# Designing a minibinder against a peptidase M13 domain

The target is a Peptidase M13 C-terminal domain-containing protein.

Target sequence: MFWFAGFEKRSRRSPALFDWWSPSVKATFQKNAKCLADQYSTFPVLGLDGKTLLGHLNGELTLGENIADNGGLKLAYLAYLRAKASEPSIAEIGYDDKKLYFTAFAQGWCEKRSDAAATLLLNTDPHSPGKWRVHGPLYNSAAFADAFQCKAGSPMNPVNKCIVW

Starting binder: DELTMAVRSFQFQVENGLPINDSMARMIRAAAKVNPKNSERLEEIAEKIEKAESKEDAEEILEELKELQ

The two are predicted to dock like this:
């Protein structure tokens, strides 16, 4: 998985890319990425008893994965909405259909690990644990909060969201 | 747009030396579903991401992804 770890390099070439990678756009992206790193570093990992604290996520170690998980949720939801809208009999996508998407998303991340395995992976695995691969992106998803009509400030709809996209 | 999201995310990973893995491939496949024009090419790129083993592989894939913009 790691092909180049622990060291950062920056390209000095003028971007052949779009203008979105100007110095100010890049700085904004890095700031938003830091928001995710800090947020995920607050996530506790509990043992199988649901009480024993094994540690906290390493938001820096898992950052790349977390950016992709958050972006992937947003894009996959967009794809779902477009598929529903293309059905001939659909006039409007209701809240039940929106909820179904997020329920199916959450069901795909069931996992169960021993305390020893969870502790080992916490410090070495660039993936967030399954719980936080679900809850992390949902915390940051206004679409999820809309689908479930969560009040602002509720546990699954925090006011301070990390928006990379 | 969805291509911009994919390019920015992947470029950030490559430039910062972050691990490249199944989450990024999954994001690219989600982008393919909302971009019919580039759908087949994005699926091919996602597969290359899953098989990438070196910095050189990742840099080549990034250039392929940029060409779709």
């Amino acid at each position: 998985m790691f092909w180049f770890a622990g060291f950062e390099k920056r390209s000095r070439r003028s971007p052949a890319l779009f203008d979105w990678w100007s110095p100010s756009v890049k700085a904004t992206f890095q700031k938003n990425a830091k928001c995710l790193a800090d947020q995920y570093s607050t996530f506790p990992v509990l043992g199988l008893d649901g009480k024993t604290l094994l540690g906290h996520l390493n938001g820096e170690l898992t950052l790349g994965e977390n950016i992709a998980d958050n972006g992937g949720l947003k894009l996959a939801y967009l794809a779902y909405l477009r598929a529903k809208a293309s059905e001939p009999s659909i006039a409007e996508i209701g809240y039940d259909d929106k909820k179904l998407y997020f329920t199916a998303f959450a069901q795909g991340w069931c996992e169960k690990r021993s305390d020893a395995a969870a502790t080992l992976l916490l410090n070495t695995d660039p993936h967030s644990p399954g719980k936080w691969r679900v809850h992390g992106p949902l915390y940051n998803s206004a679409a999820f909060a809309d689908a479930f009509q969560c009040k602002a400030g509720s546990p699954m709809n925090p006011v301070n969201k990390c928006i990379v996209w | 747009d969805e291509l911009t999201m994919a390019v920015r995310s992947f470029q950030f990973q490559v430039e910062n030396g972050l691990p490249i893995n199944d989450s990024m491939a999954r994001m690219i496949r989600a982008a393919a579903k909302v971009n019919p024009k580039n759908s087949e090419r994005l699926e091919e790129i996602a597969e290359k991401i899953e098989k990438a083993e070196s910095k050189e592989d990742a840099e080549e894939i990034l250039e392929e992804l940029k060409e779709l913009q």

Every structure and every effect on binding described here is a computed prediction rather than a measurement.

## Around target residues G64 to L75

Does swapping Q to F at position 13 make the binder less effective? Yes, far less, by prediction. In helix 1, Q13 hydrogen bonds to the backbone of target G64. With F, the binder cannot be placed reliably, perhaps because the ring is too bulky here.

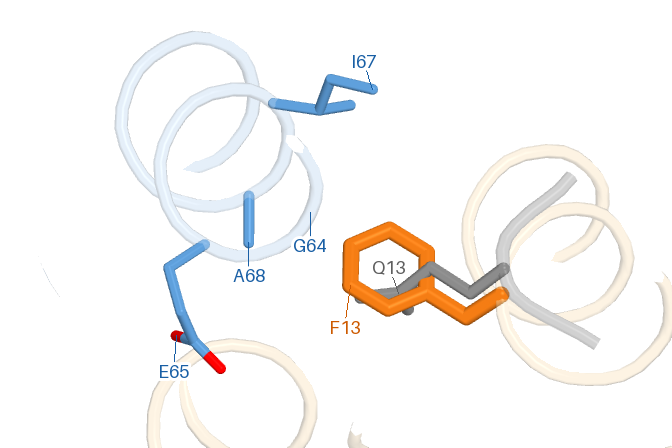
Q to F at position 13 near target G64 and E65, with the old side chain gray, the new one orange and target residues blue. Dashes in these pictures mark polar contacts in a single prediction; a bond that most other predictions lack is treated as absent in the text.

Which way does predicted affinity move with R to I at position 26? Downward. In helix 2, R26 forms a salt bridge with target D69 and leans on target W109. The variant has no dependable pose, plausibly because I lacks both reach and charge.

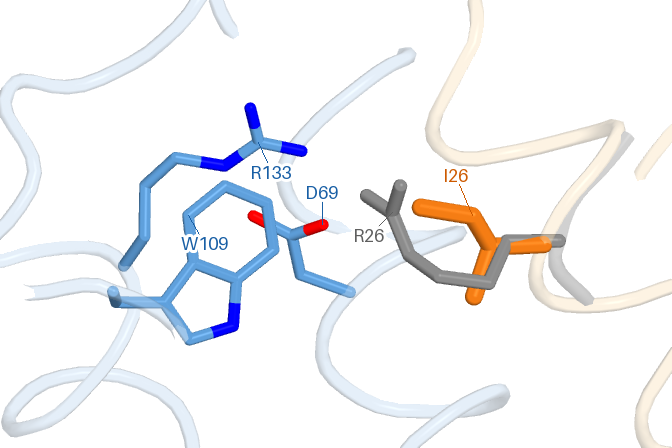
R to I at position 26, with target D69, W109 and R133.

Does N to H at position 21 weaken binding? Yes, the predicted loss is large. Loop residue N21 rests against target E65. The variant's placement is uncertain, so crowding by the larger ring is only a guess.

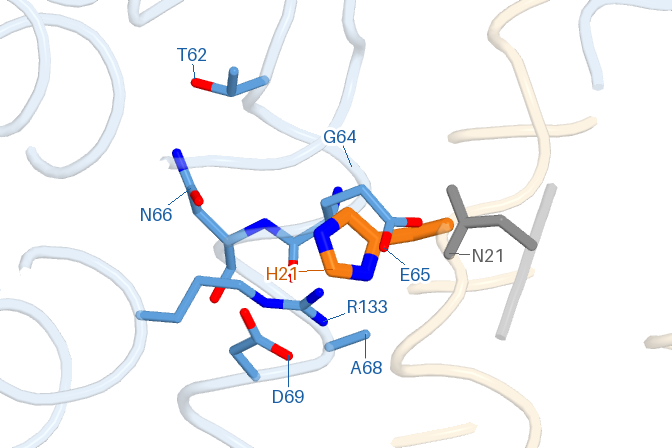
N to H at position 21, laid onto the earlier pose, near target G64 and E65.

Would A to L at position 31 give a better binder? Yes, it is predicted to, and the swap is kept. Either side chain only grazes target L75 from helix 2. Elsewhere, binder D22 gains a salt bridge with target R133, while binder M5 and M27 leave target L75, so the benefit may be indirect.

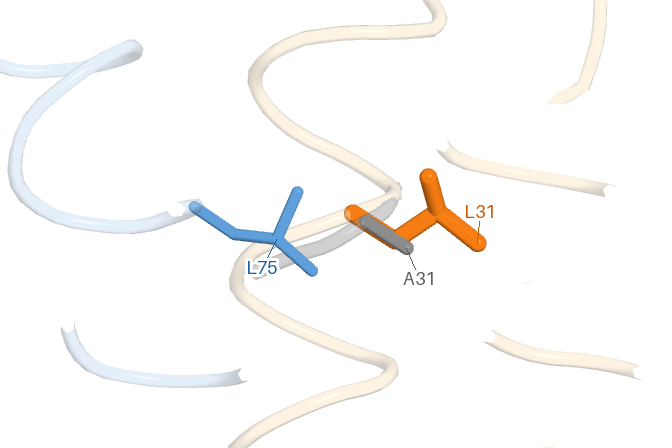
A to L at position 31, with target L75.

Does N to L at position 16 render the binder less effective? Yes, it is predicted to trail the best design so far. Neither residue holds a steady target contact from helix 1. Binder L18 slips off target G64, but the cause is unclear.

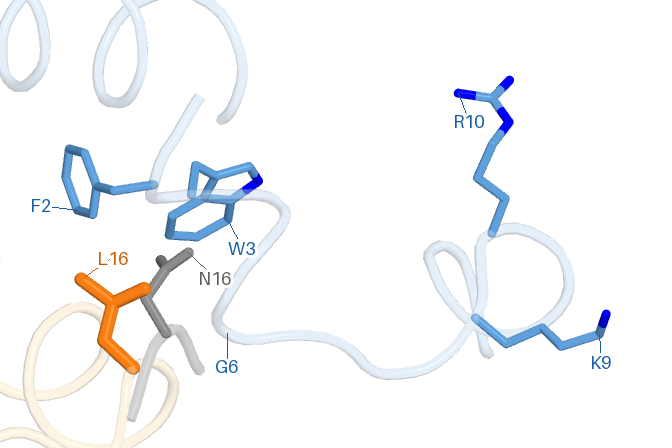
N to L at position 16, with target F2, W3 and K9.

Where does computed affinity go with S to P at position 23? Sharply downward. Near the start of helix 2, S23 hydrogen bonds to target E65, D69 and R133. P touches target E65 and H127 without those bonds. It has no backbone NH to offer that glutamate, probably the important loss.

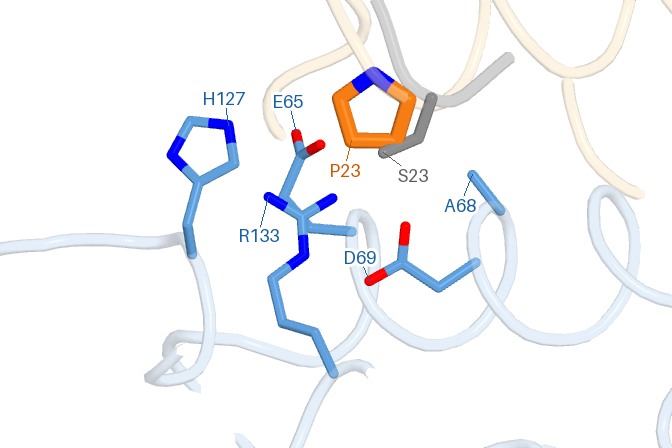
S to P at position 23, with target E65, D69, H127 and R133.

## Helix 1 and the adjoining loop

Does L to Y at position 18 weaken binding? No, predicted binding looks unaffected. This loop residue keeps its contact with target G64 and adds target L63, while binder N21 loses its backbone hydrogen bond to target E65. The changes may cancel, and L18 stays.

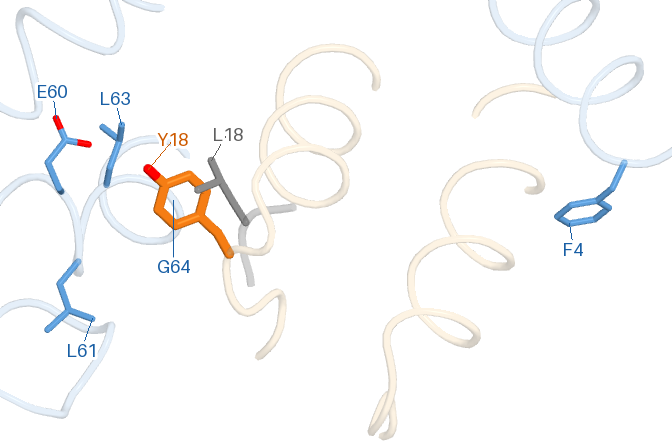
L to Y at position 18, with target L63 and G64.

Would Q to V at position 13 improve on the best design so far? No, the two are predicted to be about equivalent, so Q stays. V still touches target G64 but cannot hydrogen bond to it. That bond appears dispensable, which suggests that F fails here through bulk.

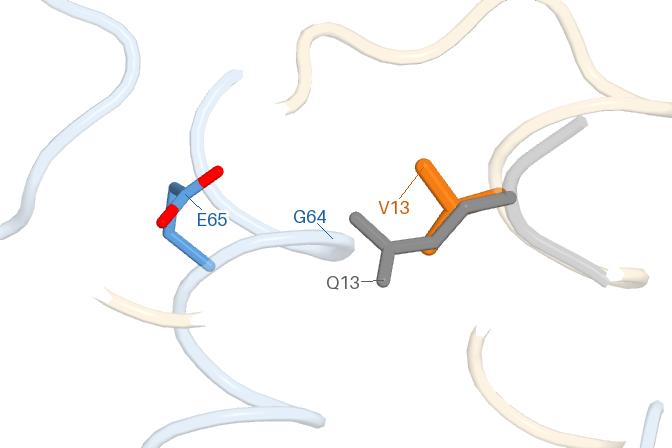
Q to V at position 13, with target G64 and E65.

Is the binder less effective with R to E at position 8? Yes, according to the prediction. Both side chains lie against target W21 from helix 1, but binder D22 loses its salt bridge with target R133 and binder M27 leaves target A68. Reversing the charge may shift how the binder sits.

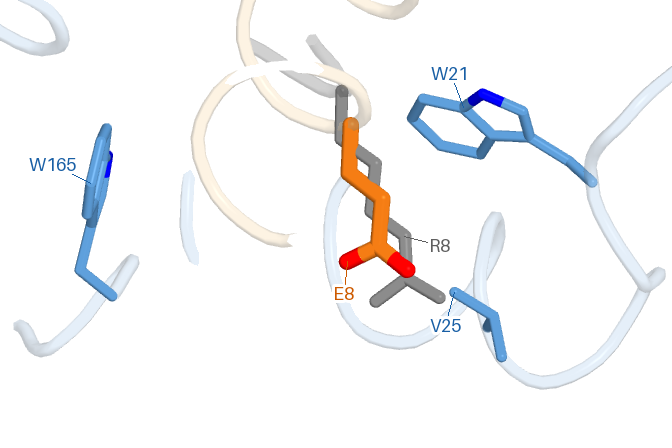
R to E at position 8, with target W21, V25 and W165.

Which direction does modelled affinity take with N to G at position 21? Upward, and the swap is carried forward. G gives up contact with target H127 but keeps the backbone hydrogen bond to target E65, and binder D22 gains backbone bonds to both. Removing the side chain seems to let the loop settle closer, consistent with the poor result for H.

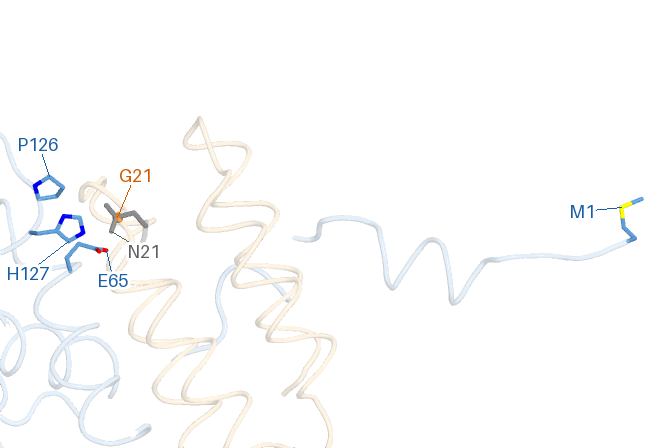
N to G at position 21, with target E65, P126 and H127.

With binder G21 in place, does Q to V at position 13 weaken binding? No, this trial also predicts little change. Q13 now hydrogen bonds to target E65, whereas V keeps only the contact with target G64. The new bond seems optional too, though Q remains.

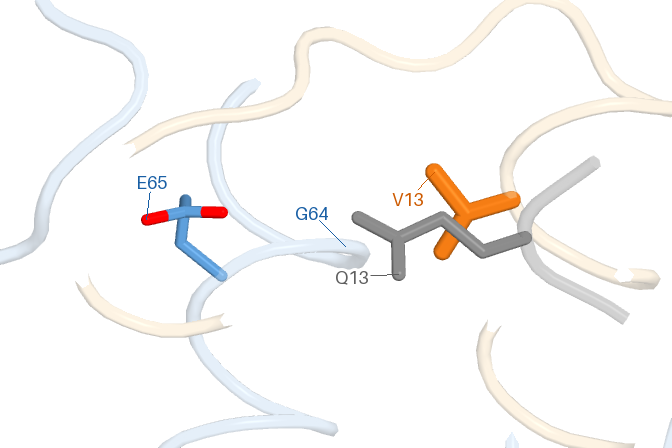
Q to V at position 13, beside target G64 and E65.

## The binder's C-terminal end and central loop

Would Q to R at position 69 yield a better binder? No, an equivalent one is expected, and Q stays. Either terminal residue rests on target W20, so the added charge appears to matter little.

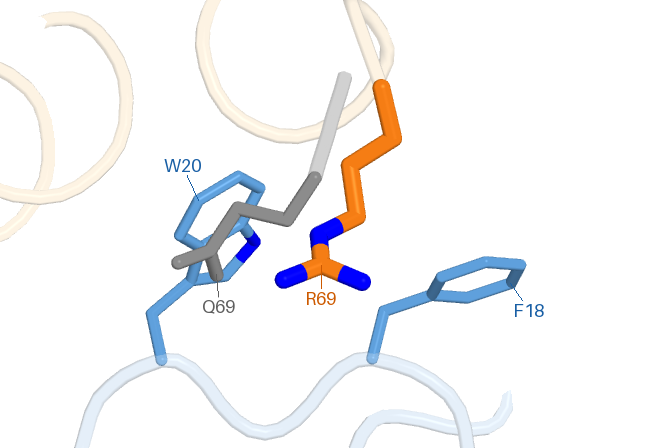
Q to R at position 69, with target F18 and W20.

Does K to R at position 66 make the binder less effective? No, it is modelled as about equally effective, and K stays. From helix 4, both touch target W20. R trades a hydrogen bond to the backbone of target L17 for contact with target P15, apparently an even exchange.

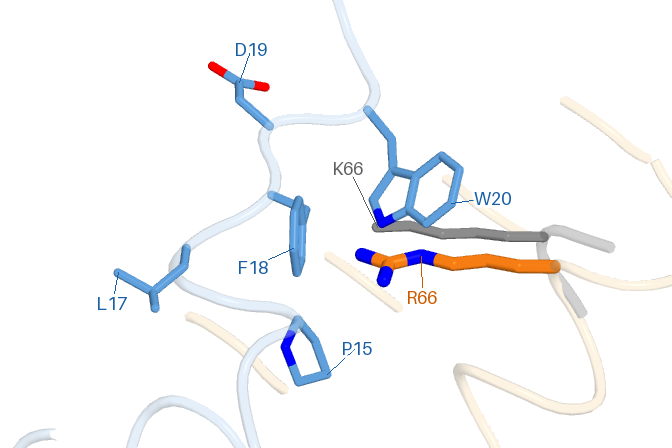
K to R at position 66, with target P15, L17 and W20.

How does predicted affinity move with P to S at position 19? It falls. S keeps the contact with target P126 and adds a hydrogen bond to target E65, but binder F12 leaves target L63 and binder S9 loses its hydrogen bond to target W165. Proline's rigidity may hold the loop in a shape that positions helix 1.

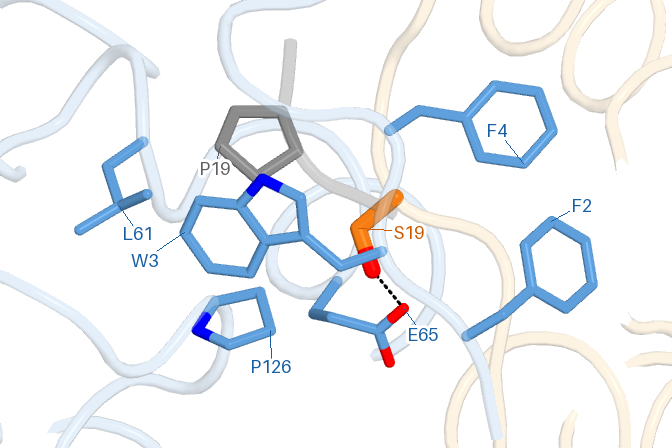
P to S at position 19, with target E65 and P126.

Does E to L at position 63 weaken binding? No, computed binding holds about level, and E stays. This helix 4 position loses contact with target L17, but binder L62 and Q11 take up contacts with it, possibly compensating.

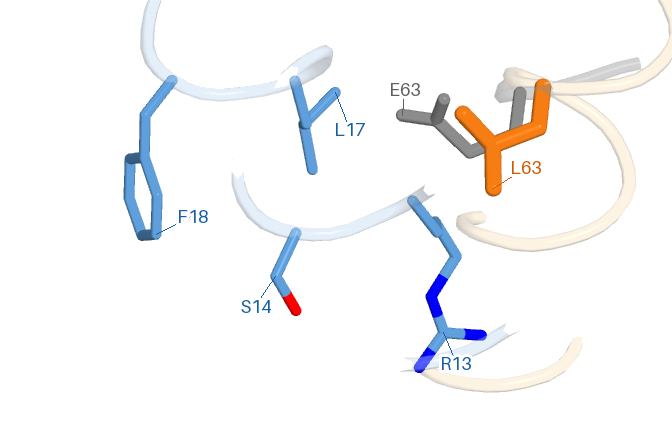
E to L at position 63, with target L17 and F18.

## The turn into helix 2, facing target E65

Would S to G at position 23 give a better binder than the best design so far? Yes, by prediction, and the swap is kept. The side-chain hydrogen bonds to target E65, D69 and R133 disappear, but the backbone bond to target E65 survives and binder M24 adds its own. A helix's first turn has free NH groups that suit a carboxylate. G probably lets them approach, whereas P removes one.

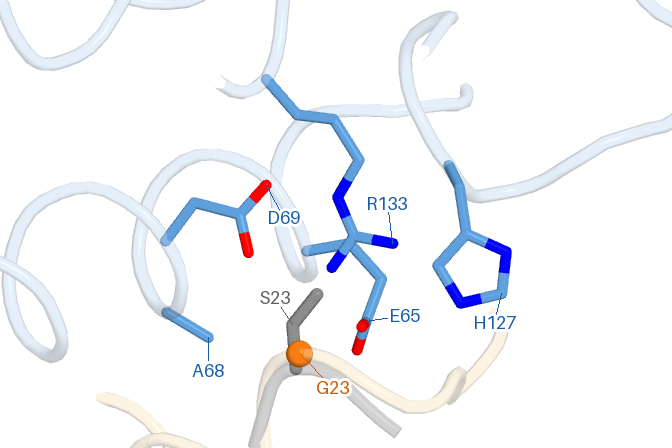
S to G at position 23, with target E65, D69 and R133.

Does P to F at position 19 leave the binder less effective? Yes, weaker binding is predicted. F reaches target E65 and H127 as well as P126, yet binder F12 and S9 lose the same interactions as with serine here. A shared loss from such different residues points to proline's shaping of the loop.

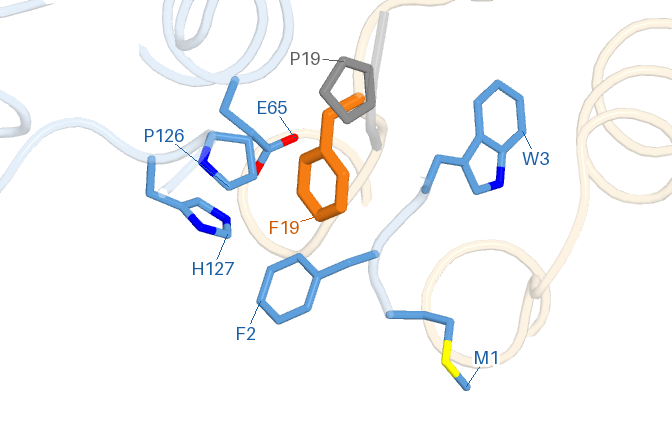
P to F at position 19, with the old binder laid onto the new pose, near target E65, P126 and H127.

Which way does expected affinity move with M to L at position 24? It stays roughly put, and M is retained. Both sit against target A68. The backbone hydrogen bond to target E65 is lost, perhaps offset by new helix 1 contacts with target W20, W21 and Q30.

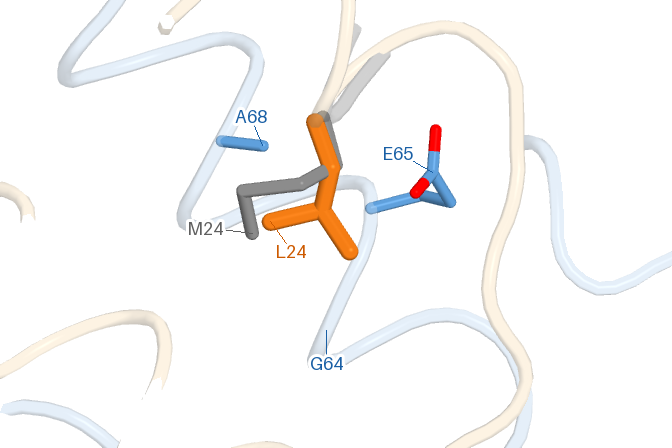
M to L at position 24, with target E65 and A68.

## What this target wants from a binder

The best design overall combines A to L at position 31, N to G at position 21 and S to G at position 23. It is predicted to bind far better than the start, with a confidently modelled interface.

Final binder: DELTMAVRSFQFQVENGLPIGDGMARMIRALAKVNPKNSERLEEIAEKIEKAESKEDAEEILEELKELQ

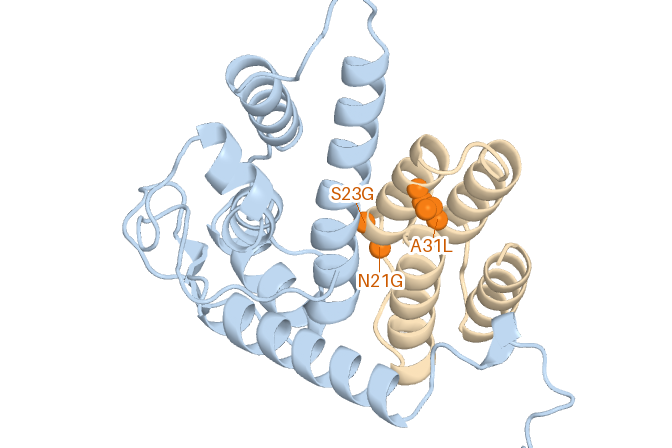
The final complex, with the target pale blue, the binder pale orange and side chains that differ from the start as orange spheres.

The predictions favor a binder that presents the backbone of positions 21 to 24 to target E65, with G at 21 and 23 and P at 19. Within that turn, acidic D22 engages target H127 and R133. They also prefer R to the alternatives tried at binder positions 8 and 26, and L to A at 31.

Hydrophobic contacts complete the modelled interface, though no trial swaps these residues: binder F12 meets target F29, L63 and I67, binder M5 and M27 meet target W165, and binder A30 and V34 lie along target L75 to A79.

Binder position 13 accepts Q or V, and the swaps tried at 18, 24, 63, 66 and 69 make little predicted difference. The predictions argue against F at 13, L at 16, H at 21, P at 23 and giving up P at 19. Around target E65, they favor room for the binder's backbone over additional side-chain contacts.